Researcher: A lone tryptophan sits in a loop of the binding site on our target, a GNAT family acetyltransferase from Halobacteria. The binder is a nanobody, numbered sequentially along its chain.

Target sequence: MTDLLESSSLSVRRVEQADAPALATLYRRAYQTAADEGFPSNMVDIEADTVSSWLERDATTILAETEADTPIGTARLLEERDVPYAERLAVDPDWQGQGIGAQLMDQLESIAQEKGYDRVQLSTYTGHPFLLEWYRNRGYERTETREVADRPYDMCSMEKPL

Starting nanobody: QVQLVESGGGSVQAGGSLRLSCAASGRTIIPAVRAWFRQAPGKERENVAVIRVILETTYYAESVKGRFTISRDNAKNTVYLQMNSLKPEDTAVYYCAANTKGSRYPGLPEAYSYWGQGTQVTVSS

Co-folded model of the target and the binder:
């Protein structure tokens, strides 16, 4: 037995339709943390069929997994328009605080750059205790585009040149 | 804390084949780009092949194009370099490399933050 080195590593891949149930579970778990912090959304109850319908859109959705194929994080790049939109970043609560969210964003930005896009857009909670600054530290700047929100919190749009 | 470990090096006659492997372990690192470099005695380290993880696009140095193939095993976060039709000038220490961010210039060593310790490949005439 043994190993010359610790064998654990994380991998990332494109999501397929069959992954919809696993994604739904990951979204529900991750967004429950946001809801507990004052940012409730329908994501805490997202169903696999709804996720399956999202996977039909013009988008690149990625999934990070442990060596045992346990899903731990996901993000997607919506490519319906001339400027791609990063959305649905989620990291399993047991894995938060370990830089996985940053690495998933790095993946989306790299995908956008390789496909020839010159910037990436996203939206985030205006009142979140750290997310707005976190994206700013990644090179995103708040834009003047107003976000239409129907929730008990405000959202703002941000954009990063590639 | 991140370990990239190369294996599969060795000695082979010209015209032969070798397959190098590079396994990543030891941390919560999710590479966006993986690459192979090589360094012959007295020379600068040079890029041999690159693979971008999600889009699976590849790049090869002109000197190895058509003879070497980079590939990845999604399940094991392992990359391979299949080296066919080996020549004495392929003799070098081969290093695998990785980074969590993509780069516009993935053939440059500066694009990579994580490196293996290297494996020797020797091709005799």
């Amino acid at each position: 037995m043994t190993d010359l080195l610790e064998s654990s590593s994380l991998s990332v891949r494109r999501v397929e339709q069959a992954d919809a149930p696993a994604l739904a579970t990951l979204y529900r778990r991750a967004y429950q943390t946001a809801a507990d912090e004052g940012f409730p959304s329908n994501m805490v109850d997202i169903e696999a069929d709804t996720v399956s319908s999202w996977l039909e859109r013009d988008a690149t959705t990625i999934l990070a997994e442990t060596e045992a194929d346990t899903p731990i994080g996901t993000a997607r790049l919506l490519e319906e328009r001339d400027v791609p939109y990063a959305e649905r970043l989620a990291v399993d609560p047991d894995w938060q605080g370990q830089g996985i969210g940053a690495q998933l964003m790095d993946q989306l930005e790299s995908i956008a750059q390789e496909k020839g896009y010159d910037r990436v857009q996203l939206s985030t909670y205006t009142g979140h205790p750290f997310l707005l600054e976190w994206y700013r530290n990644r090179g995103y700047e708040r834009t003047e585009t107003r976000e239409v929100a129907d929730r008990p919190y405000d959202m703002c749009s941000m954009e990063k040149p590639l | 804390q991140v370990q990239l470990v190369e294996s599969g090096g060795g000695s082979v006659q010209a015209g032969g084949s070798l397959r190098l492997s590079c396994a990543a372990s030891g941390r919560t690192i999710i590479p966006a780009v993986r690459a192979w470099f090589r360094q012959a005695p007295g020379k600068e380290r040079e890029n041999v092949a690159v693979i971008r993880v999600i889009l699976e696009t590849t790049y090869y140095a002109e000197s190895v194009k058509g003879r070497f193939t980079i590939s990845r095993d999604n399940a094991k976060n392992t990359v391979y370099l299949q080296m066919n039709s080996l020549k004495p000038e392929d003799t070098a220490v081969y290093y695998c490399a990785a980074n969590t961010k993509g780069s516009r210039y993935p053939g440059l060593p500066e694009a990579y933050s994580y490196w293996g310790q290297g494996t020797q490949v020797t091709v005799s005439s």

How do the two meet?

Modeller: Every structure and binding outcome here is a computed prediction, with nothing measured. The nanobody's CDR1 lies by target Leu10, Val12 and Gln103, CDR2 spans Val12, Ile62, Ile111 and Glu114, and CDR3 follows the helix carrying Ser110. The tryptophan is target Trp95.

Researcher: What does T100Y/G102D do in CDR3?

Modeller: It ranks far worse, with no reliable placement of the nanobody. Binder Thr100 originally touches target Gln103, and the Gly102 backbone hydrogen-bonds to target Ser110. Tyrosine's bulk or an aspartate near target Glu114 could be responsible.

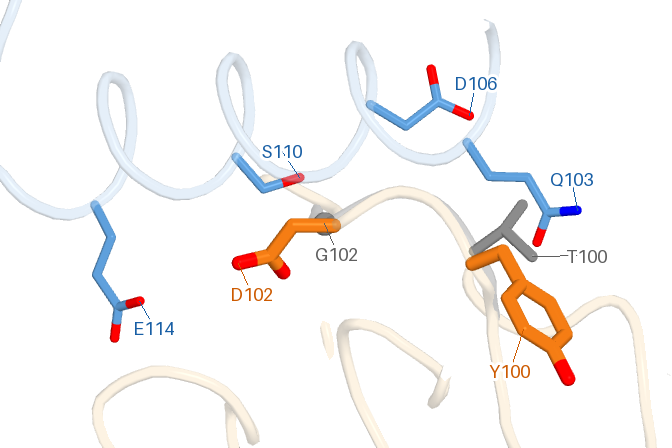
T100Y/G102D laid onto the earlier pose, with old side chains gray, new ones orange, and target Gln103, Asp106, Ser110 and Glu114 blue. Only one of the repeated predictions is pictured each time, with dashes for its possible hydrogen bonds; the description keeps to bonds found in a majority of the models.

Researcher: And I54V in CDR2?

Modeller: That ranks better and becomes the best design so far. Valine keeps isoleucine's contacts with target Val12, Arg14, Ile62 and Ile111, giving up Arg13. A smaller side chain may sit more comfortably on this largely hydrophobic patch, though the contacts alone don't explain the gain.

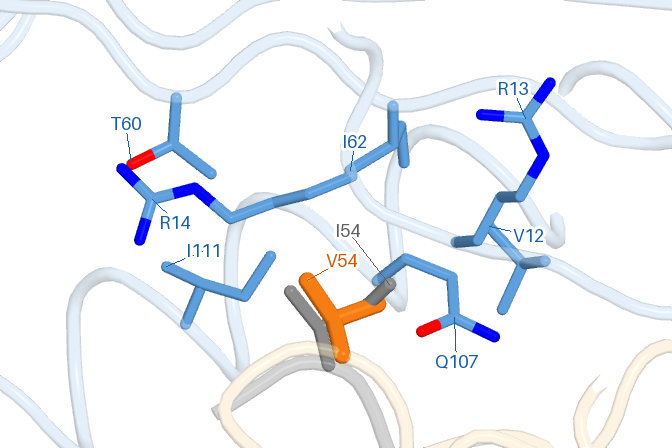
I54V with target Val12, Arg13, Arg14, Ile62 and Ile111.

Researcher: Building on Val54, how does R27L/I29H/K101T fare?

Modeller: It is predicted to bind far more weakly. Binder Arg27 rests against target Trp95, whereas leucine only grazes Ser8. His29 reaches target Gln103 and Thr101 keeps the Asp106 contact, but the pose shifts and CDR1 loses contacts with target Ser8, Gln98 and Ile100. No single mutation can be blamed.

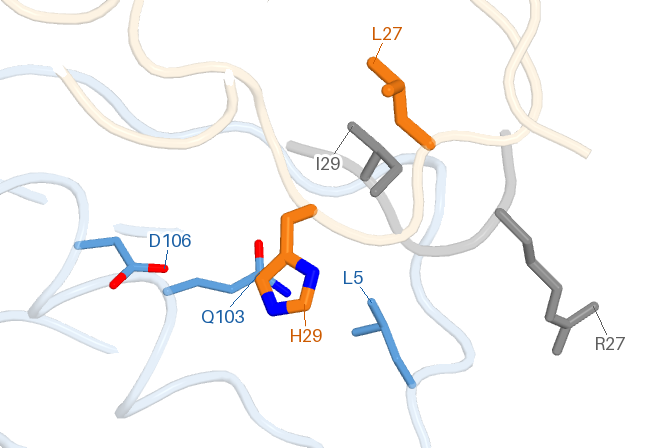
R27L/I29H near target Leu5, Gln103 and Asp106, with the old binder laid onto the new pose.

Researcher: What about I29E/I30V/R52S?

Modeller: This candidate ranks far worse and finds no dependable pose. It shortens binder Ile30, which nestles among target Leu10, Val12 and Ile100, removes Arg52's salt bridge to target Glu114, and puts a charge near that hydrophobic patch. Any of these might contribute.

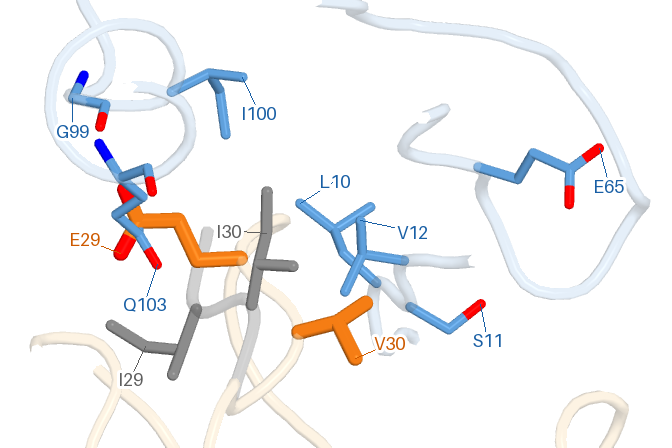
I29E/I30V laid onto the earlier pose, near target Leu10, Val12, Ile100 and Gln103.

Researcher: Next is T28F/P31V/G102S.

Modeller: Together they are predicted to improve binding, and all are carried forward. Binder Phe28 keeps threonine's contacts with target Gln98 and Gln103 and adds Leu5 and Trp95, plausible partners for an aromatic ring. Ser102 adds a hydrogen bond to target Glu114, while Val31 loses proline's backbone bond to target Gln107. The credit belongs to the set.

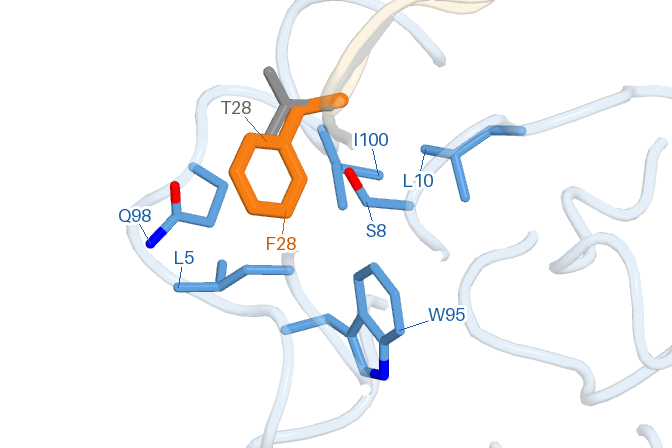
T28F with target Leu5, Leu10, Trp95 and Gln98.

Researcher: From there, G26R/S102D?

Modeller: It ranks far worse. Binder Arg26 gains a backbone hydrogen bond to target Ser9, but Asp102 replaces serine's bond to target Glu114 with a nearby like charge. Repulsion is a likely cause, consistent with the earlier Asp102 candidate, although neither isolates it.

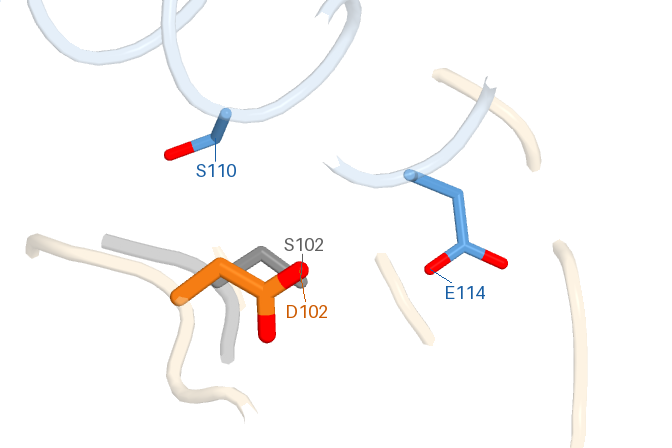
S102D beside target Ser110 and Glu114.

Researcher: Suppose F28T/V31P/V54I restores those starting residues?

Modeller: The candidate ranks worse. Binder Pro31 regains its backbone bond to target Gln107, and Ile54 trades target Arg14 for Arg13, but Thr28 loses target Leu5 and Trp95. Keeping Ser102 does not make up for the combined reversal.

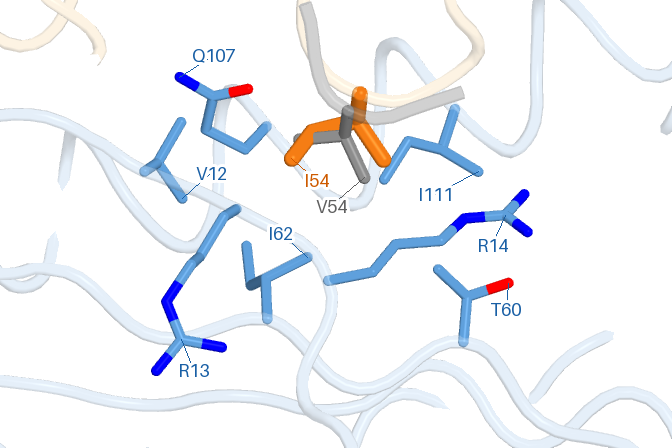
V54I with target Val12, Arg13, Arg14, Ile62 and Ile111.

Researcher: And F28T/S102A?

Modeller: Weaker binding is predicted. Binder Thr28 again falls short of target Leu5 and Trp95. Ala102 keeps the backbone bond to target Ser110 but has no hydroxyl for Glu114, which bonds to binder Thr57 instead. Either loss could matter.

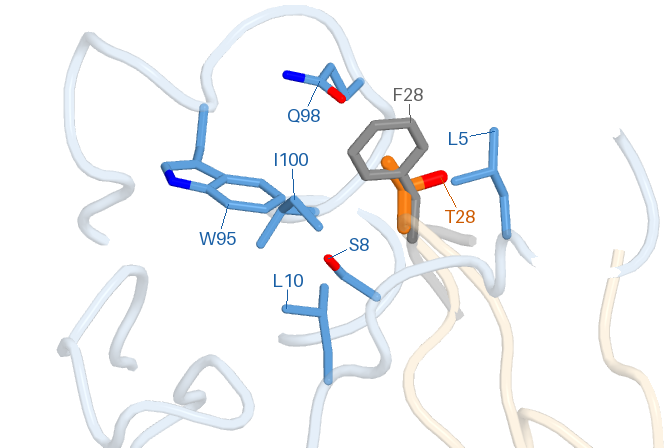
F28T with target Leu5, Leu10, Trp95 and Gln98.

Researcher: How does F28H/A32G/L55P compare?

Modeller: It ranks far worse, and its docking is uncertain. Histidine is more polar than the phenylalanine beside target Trp95, and glycine may loosen CDR1. Proline replaces binder Leu55, which lies against target Ile111, Glu114 and Lys115, and could distort CDR2. These effects cannot be separated.

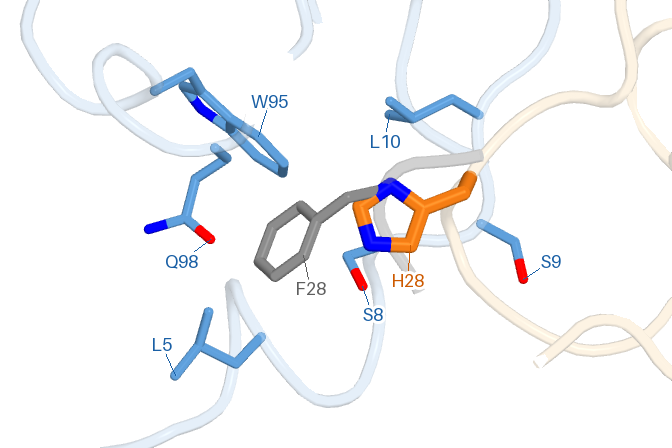
F28H laid onto the earlier pose, near target Leu5, Trp95 and Gln98.

Researcher: What happens with S102P/R104P in CDR3?

Modeller: The pair is predicted to impair binding. Binder Pro102 still touches target Ser110, but the hydrogen bonds to Ser110 and Glu114 vanish. Pro104 loses arginine's contact with target Gln113 and its bond to the Tyr117 backbone. Proline cannot donate hydrogen bonds, which probably suits this polar surface poorly.

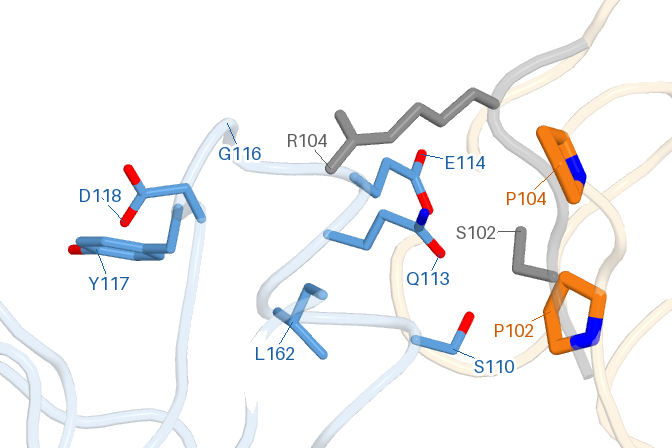
S102P/R104P with target Ser110, Gln113, Glu114 and Tyr117.

Researcher: And I29P in CDR1?

Modeller: It ranks about the same, so Ile29 stays. Either residue only brushes target Leu10 and Gln103. Binder Ser102 gains a backbone bond to target Gln113, while Phe28 loses its hold on target Trp95, Gln98 and Gln103, so those contacts alone don't dictate the ranking.

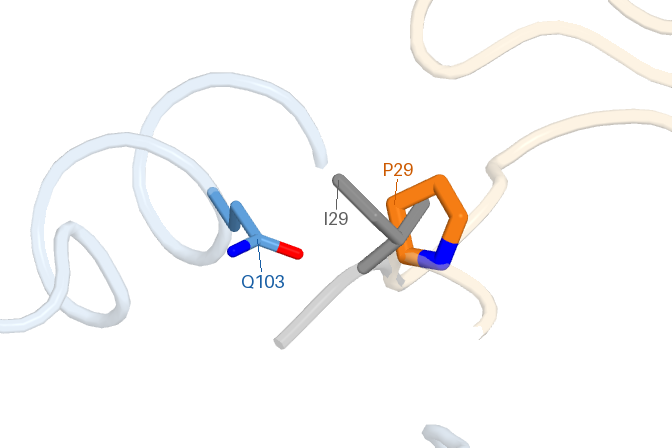
I29P beside target Gln103.

Researcher: What about I30W?

Modeller: That alone is predicted to weaken binding greatly. Tryptophan reaches target Ala64 and Ile100, but loses isoleucine's contact with Gln107 and backbone bond to Gln103. Binder Val53 and Val54 also leave target Val12, and Val54 leaves Ile62. The large ring seems to pry CDR2 off its patch.

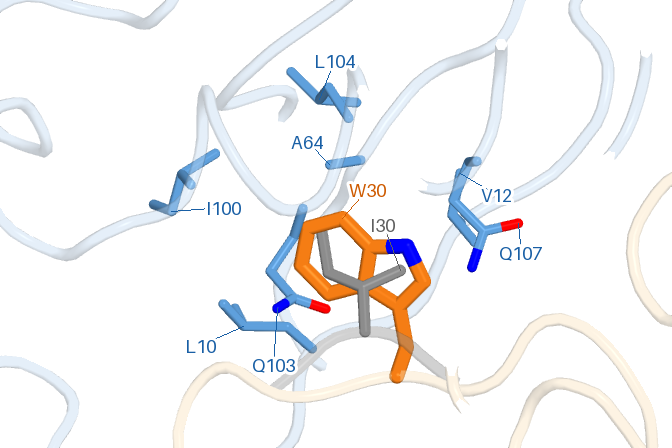
I30W among target Leu10, Val12, Ala64, Ile100 and Gln103.

Researcher: Next, F28W/V53M?

Modeller: This ranks worse. Binder Trp28 keeps target Trp95 and hydrogen-bonds to Gln98, but exchanges Leu5 for Leu10. Met53 makes only glancing contact with target Val12, where valine sits snugly. Either larger side chain may fit less well.

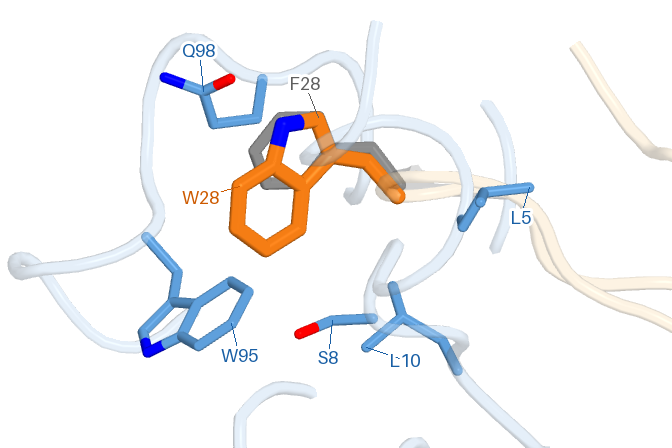
F28W with target Leu5, Leu10, Trp95 and Gln98.

Researcher: And F28I/V54Q/R104H?

Modeller: It ranks far worse, with no convincing complex. The binder loses its ring beside target Trp95, puts a polar amide at the Val12, Ile62 and Ile111 patch, and shortens the side chain reaching target Gln113. Each is a plausible cost.

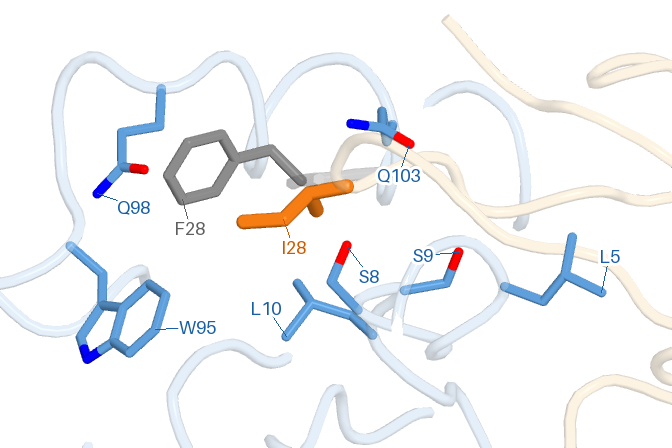
F28I laid out with target Leu5, Trp95, Gln98 and Gln103.

Researcher: How about V31F/R52F?

Modeller: It is predicted to bind more tightly and becomes the best design so far. Binder Phe31 makes a backbone hydrogen bond to target Gln107 that valine lacks. Phe52 still lies against target Glu114, so arginine's salt bridge is dispensable in this combination. Binder Asn77, Ser102 and Arg104 gain bonds to target Ser9, Gln113 and Leu162, respectively. The rings may help seat the loops, but neither is tested alone.

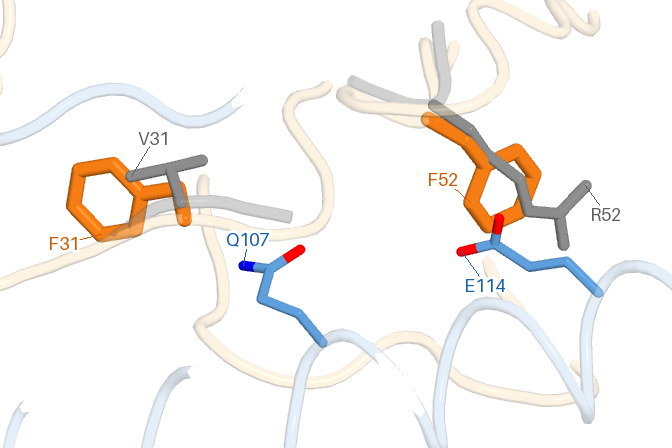
V31F/R52F with target Gln107 and Glu114.

Researcher: On that background, R27E?

Modeller: Predicted binding is essentially unchanged, and Arg27 stays. Arginine skims target Ser8, while glutamate touches Leu5, and binder Asn77 loses its bond to target Ser9. Charge seems to matter little here.

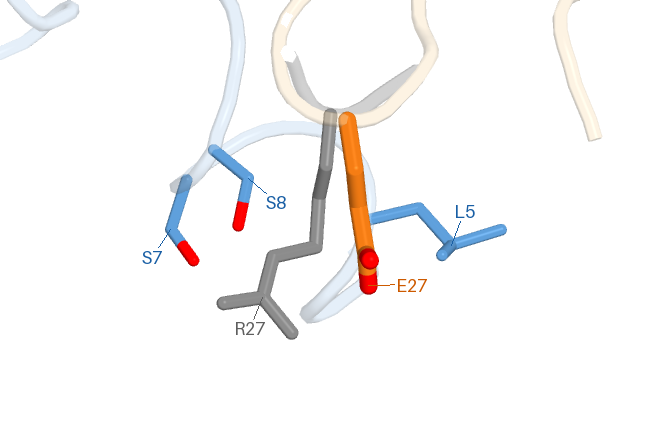
R27E near target Leu5, Ser7 and Ser8.

Researcher: Which design comes out best overall?

Modeller: The one carrying T28F/P31F/R52F/I54V/G102S. It ranks far better than the start, with a confidently predicted interface.

Final sequence: QVQLVESGGGSVQAGGSLRLSCAASGRFIIFAVRAWFRQAPGKERENVAVIFVVLETTYYAESVKGRFTISRDNAKNTVYLQMNSLKPEDTAVYYCAANTKSSRYPGLPEAYSYWGQGTQVTVSS

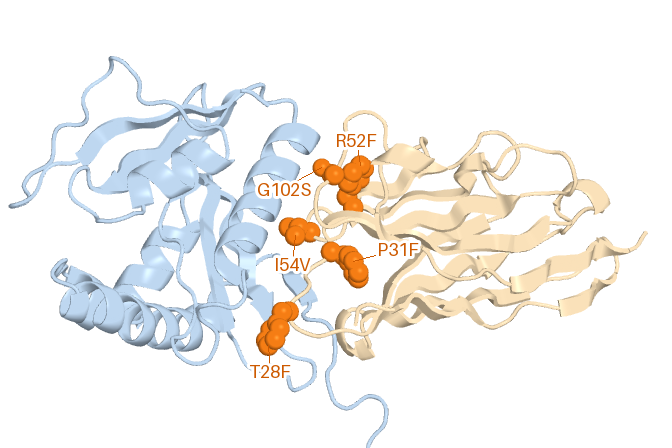
The final complex, with the target pale blue, the binder pale orange and side chains that differ from the start as orange spheres.

Researcher: So what does this target want from a binder?

Modeller: The predictions favor hydrophobic side chains of the right size: binder Phe28 by target Trp95, Ile30 against Leu10 and Val12, Val54 on Val12, Ile62 and Ile111, and Leu55 by Ile111. Along the target helix, they favor a small hydrogen-bond donor, Ser102, by Ser110 and Glu114, a long one, Arg104, by Gln113, and Phe31 and Phe52 as a pair by Gln107 and Glu114. Binder positions 27 and 29 tolerate the single mutations tried there.

The clearest thing to avoid is tryptophan at binder position 30. On evidence from combined mutations, the predictions also disfavor aspartate at 102, a polar residue at 54, and proline at 55, 102 or 104.